Interviewer: The target is a bacterial glutaredoxin.

Target sequence: MSKKVYVYALSTCVHCKNTKKFLEEEGIEYDHVDVDQLTGDEREKVVNEIKEYNPKLSFPTLVVDGEKVIVGLQKDEIKEACGK

Starting binder: GNGNYEGREFVIEIVRQNEEGTIWVVDFYPVDPKNYKYQFAYFAESLYEAERIAEEVLEEYNLDIEEVEEDYKKTIVKTIYARKRQ

Designer: All structures and binding effects here are predictions from scoring modelled interfaces, not measurements.

Interviewer: The first mutant combines Y29Q, Q39T and A41Q. Binder Y29 and Q39 lie against target H15, while A41 touches target C13 and forms a backbone hydrogen bond with F59.

Designer: It scores below the starting design, with no reliable placement on the target. Glutamine may crowd the alanine's spot, but the three mutations cannot be separated.

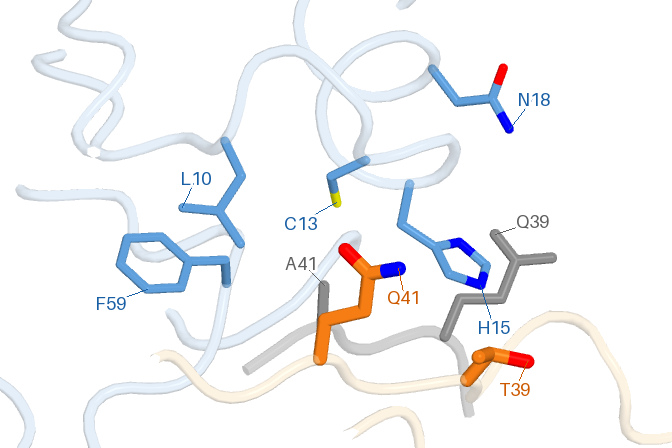
A41Q and Q39T near target C13, H15 and F59, with old side chains gray, new ones orange and target residues blue. In every panel, a dashed line is a polar contact in that particular model; the text goes by what most predictions agree on, which may be fewer bonds.

Interviewer: What about I23Q, where the binder's loop isoleucine grazes target D36 and R43?

Designer: Predicted binding is unchanged. Glutamine makes the same marginal contacts, so polarity alone seems to add little.

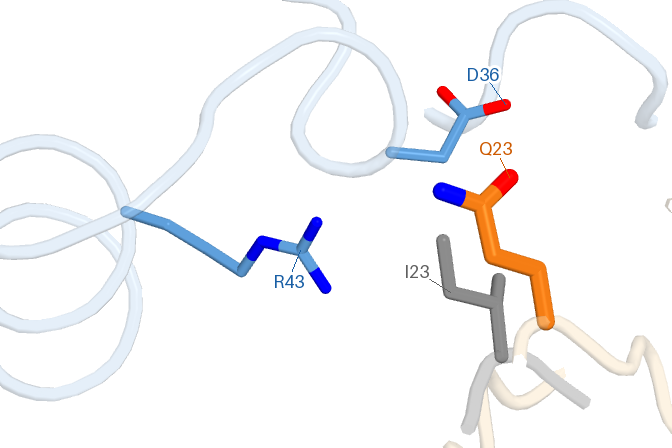
I23Q beside target D36 and R43.

Interviewer: Binder Y42 rests against target S58. What does Y42W do?

Designer: It scores about level with the start. Tryptophan keeps that contact and hydrogen-bonds to the target's K56 backbone, without evident benefit.

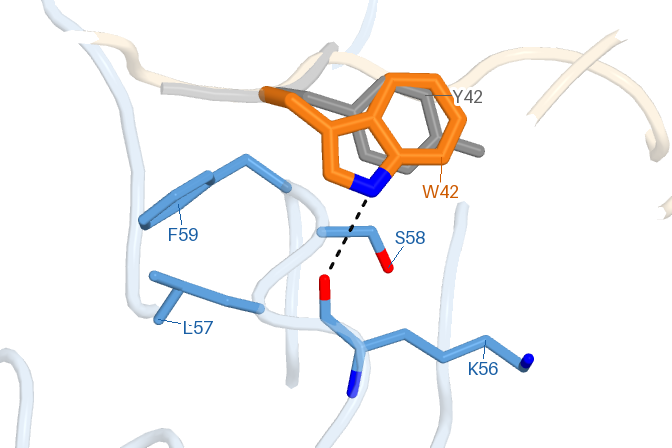
Y42W with target K56, L57, S58 and F59.

Interviewer: Next come F28A, Y29L and Y42M together. Binder F28 hydrogen-bonds through its backbone to target H15, Y29 leans on that histidine, and Y42 meets target S58.

Designer: Predicted binding is greatly reduced, and the model cannot settle on a complex. Losing three aromatic rings may weaken both the interface and the binder's fold.

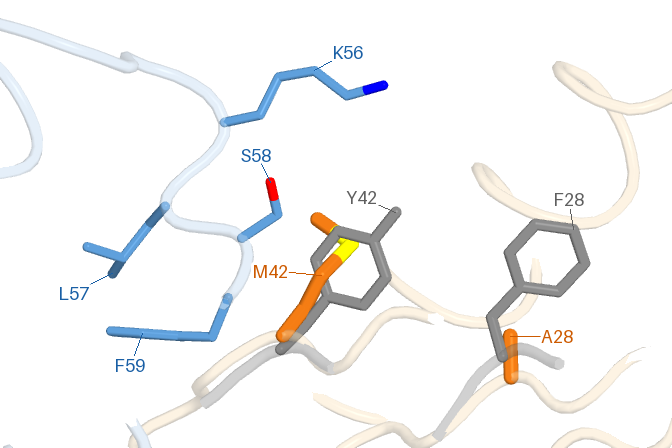
Y42M and F28A, with target K56 through F59.

Interviewer: And Y42L alone, replacing the ring against target S58?

Designer: That scores below the start, with no dependable binding arrangement. Since tryptophan is tolerated, the position probably needs a broad aromatic face that branched leucine cannot supply.

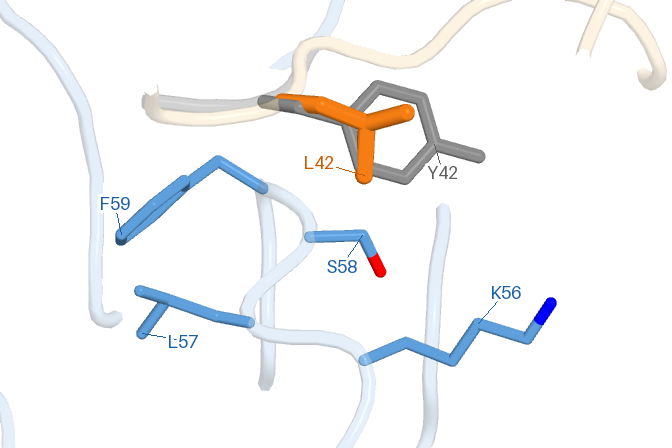
Y42L alongside target K56 through F59.

Interviewer: Binder F43 contacts target L10 and R43. How does F43Y fare?

Designer: Predicted binding holds steady. The tyrosine hydrogen-bonds to target R43 and touches V47, L57 and F59 rather than L10. Binder Q17 and I23 gain contacts too, but binder E45 loses its salt bridge to R43, so the changes may cancel.

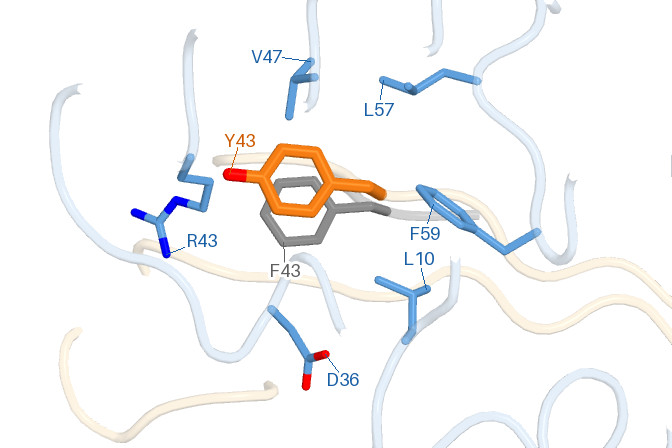
F43Y among target L10, R43, V47, L57 and F59.

Interviewer: Consider I23R, A41T and E45D. Binder I23 skims target D36 and R43, A41 meets C13 and F59, and E45 pairs with R43.

Designer: The mutant scores below the start and has no trustworthy docked position. Arginine could repel target R43, threonine could crowd C13, or the shorter aspartate could fall out of reach.

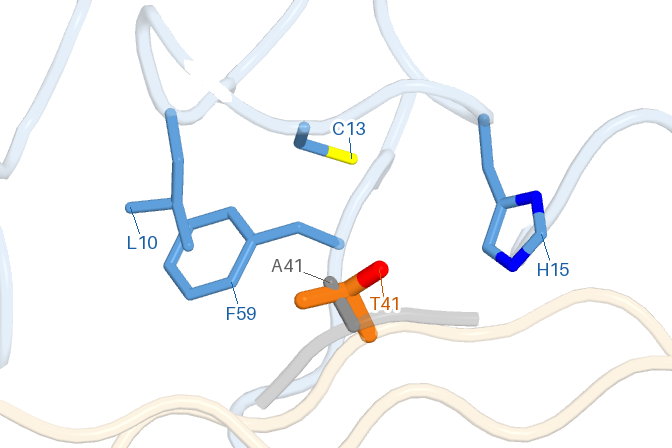
A41T near target L10, C13, H15 and F59.

Interviewer: Does I23T alter that faint contact with target D36 and R43?

Designer: Predicted binding stays the same, as does the contact. Another neutral side chain seems to make little difference.

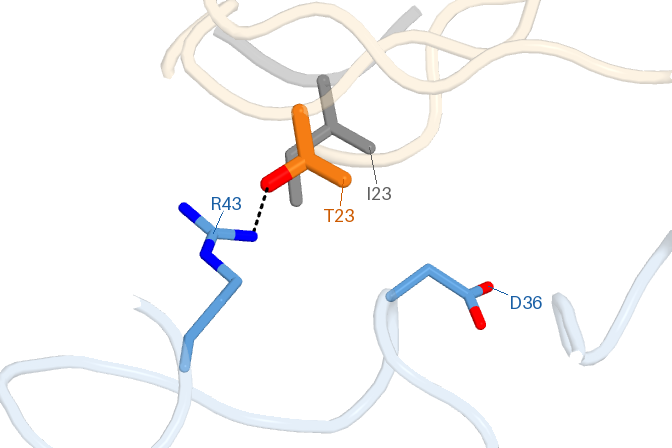
I23T next to target D36 and R43.

Interviewer: Now D27E, Y36F and Q39F. Binder D27 brushes target H15, Q39 sits against it, and Y36 lies on target K75.

Designer: Predicted binding is reduced. Binder F39 still meets H15, but E27 only grazes target T12 and C13, and F36 has no consistent contact. The tyrosine's hydroxyl may help hold that loop, though it isn't tested alone.

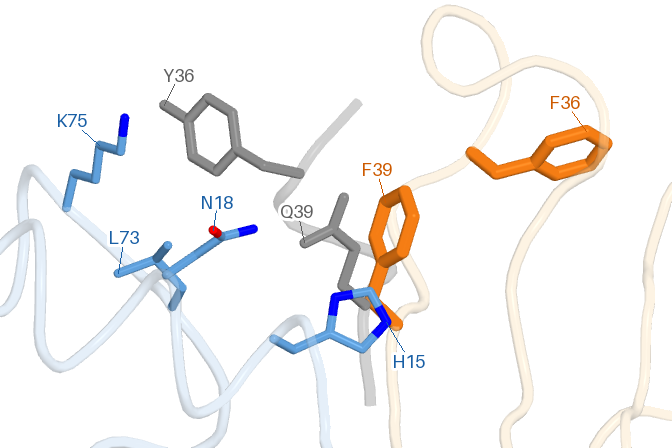
Q39F and Y36F with target H15, N18, L73 and K75.

Interviewer: What of Q17S with A41W? Binder Q17 hydrogen-bonds to target T12, and A41 sits by C13, paired with the F59 backbone.

Designer: This scores far below the start, with no credible complex. Tryptophan plausibly pries the paired backbones apart. All three larger residues at binder position 41 come in mutants that score lower, though always alongside other mutations.

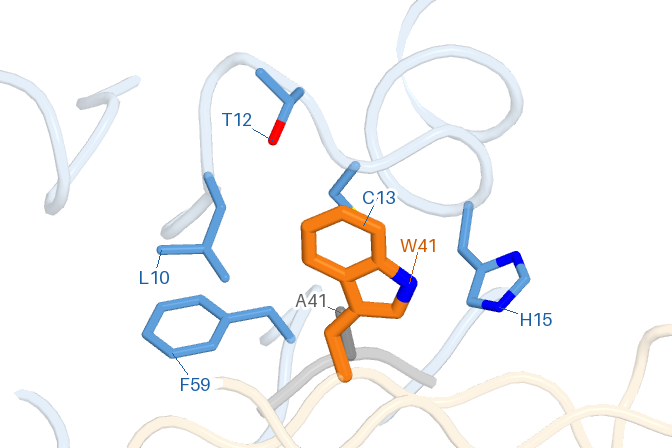
A41W near target T12, C13, H15 and F59.

Interviewer: Suppose Y42L comes with E60F. Binder Y42 touches target S58, and E60, on a helix, forms a salt bridge with target K56.

Designer: Predicted binding is sharply reduced, and the binder's placement is uncertain. The drop exceeds that of Y42L alone, suggesting that the charge pair with K56 matters.

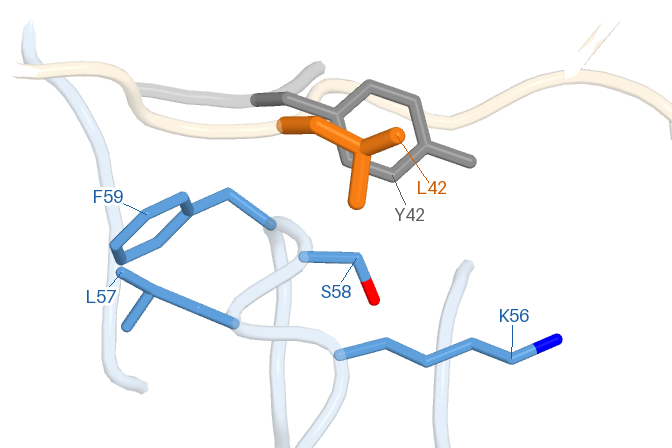
Y42L with target K56, L57, S58 and F59.

Interviewer: Then I23D, at the isoleucine just within reach of target D36 and R43?

Designer: It scores above the start and becomes the best design so far. Aspartate forms a salt bridge with target R43. Neutral glutamine and threonine make no difference, so the negative charge is the likely reason.

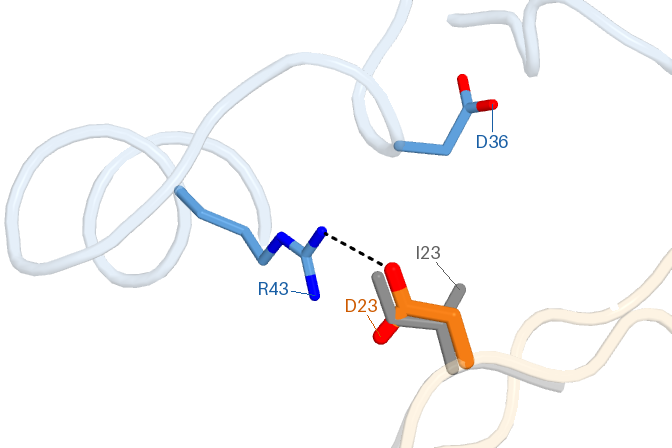
I23D beside target D36 and R43.

Interviewer: On that background, take Q39A, F40M and F43L. Binder Q39 touches target H15. F40 has a backbone hydrogen bond to H15 and meets S58, V71 and G72, while F43 contacts target L10, D36 and R43.

Designer: Predicted binding is improved, and all three carry forward. Binder A39 stays against H15, M40 trades its H15 bond for contact with target F59, and L43 keeps only L10. Binder D27 gains a hydrogen bond to H15, while Q17, K37 and E45 lose their links to target T12, Q74 and R43. Slimmer side chains may seat better, but no single mutation can take the credit.

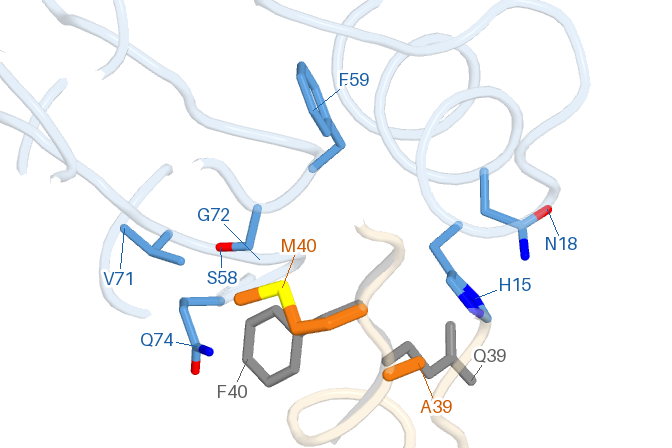
F40M and Q39A near target H15, F59, V71 and G72.

Interviewer: How about Y36P and M40Y? Binder Y36 now touches target L73 and K75, and M40 spans S58, F59, V71 and G72.

Designer: They score below the best design so far. Proline retains only L73. Tyrosine hydrogen-bonds to target H15 and Q74 but gives up S58 and F59, and binder D27 loses its H15 bond. The new hydrogen bonds apparently don't offset those losses.

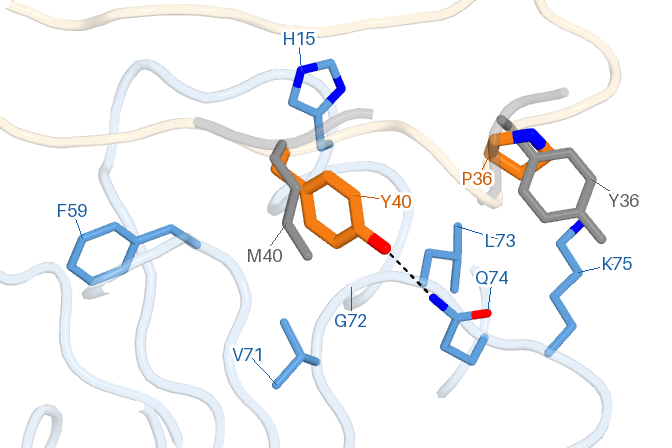
M40Y and Y36P with target H15, F59 and V71 through K75.

Interviewer: Neither binder E45 nor K84 has a lasting target contact at this point. What happens with E45F and K84R?

Designer: Predicted binding is improved, making this the best design so far. Phenylalanine settles against target V47 and L57, and binder L43 gains contact and a backbone hydrogen bond with L57. R84 makes no regular contact, so covering that hydrophobic patch is the likelier cause, although the mutations come together.

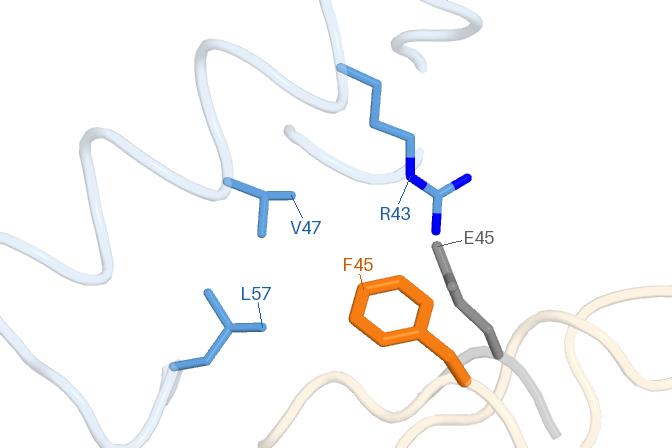
E45F near target R43, V47 and L57.

Interviewer: And F28N with A39T? Binder F28's backbone hydrogen-bonds to target H15, which A39 also touches.

Designer: The mutant scores far below the best design so far. Both H15 contacts survive, but binder Y36 loses target L73 and K75, and binder K37 loses a backbone hydrogen bond to target Q74. Perhaps that loop shifts; the mutated residues' own contacts don't explain the drop.

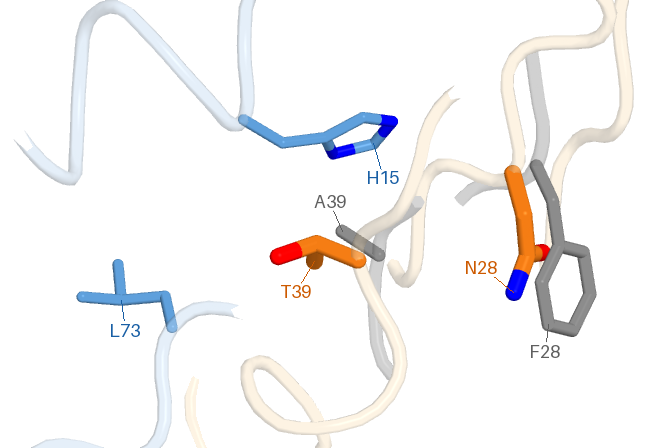
A39T and F28N with target H15 and L73.

Interviewer: Which design is best overall?

Designer: The one carrying I23D, Q39A, F40M, F43L, E45F and K84R. It scores far above the start, with a confidently predicted interface.

Final sequence: GNGNYEGREFVIEIVRQNEEGTDWVVDFYPVDPKNYKYAMAYLAFSLYEAERIAEEVLEEYNLDIEEVEEDYKKTIVKTIYARRRQ

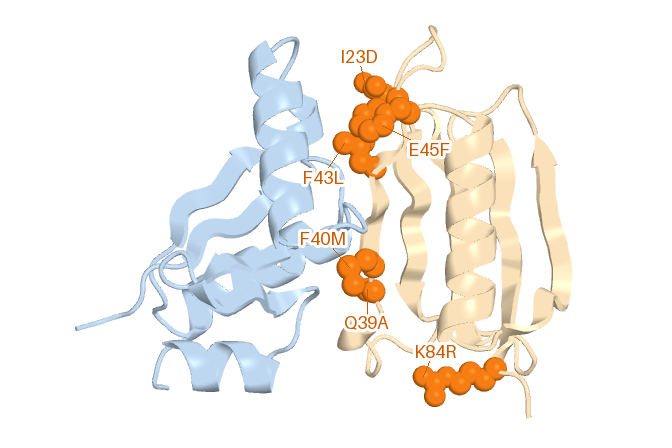
The final complex, target pale blue and binder pale orange, with side chains that differ from the start as orange spheres.

Interviewer: What does this target want from a binder?

Designer: The predictions favor a binder strand whose positions 41 and 43 pair with the backbone of target F59 and L57. Along it, they favor alanine at 41, an aromatic at 42 and, as a set, alanine at 39, methionine at 40 and leucine at 43. Phenylalanine at 45 suits target V47 and L57, while acidic residues at binder positions 23 and 60 complement target R43 and K56.

Around target H15, the predictions favor keeping binder D27, F28 and Y29, with binder Y36 against target L73 and K75. They argue against leucine at 42. More tentatively, since these come in combinations, they disfavor enlarging 41, putting threonine at 39, replacing F28 or Y36, and removing the charge at 60.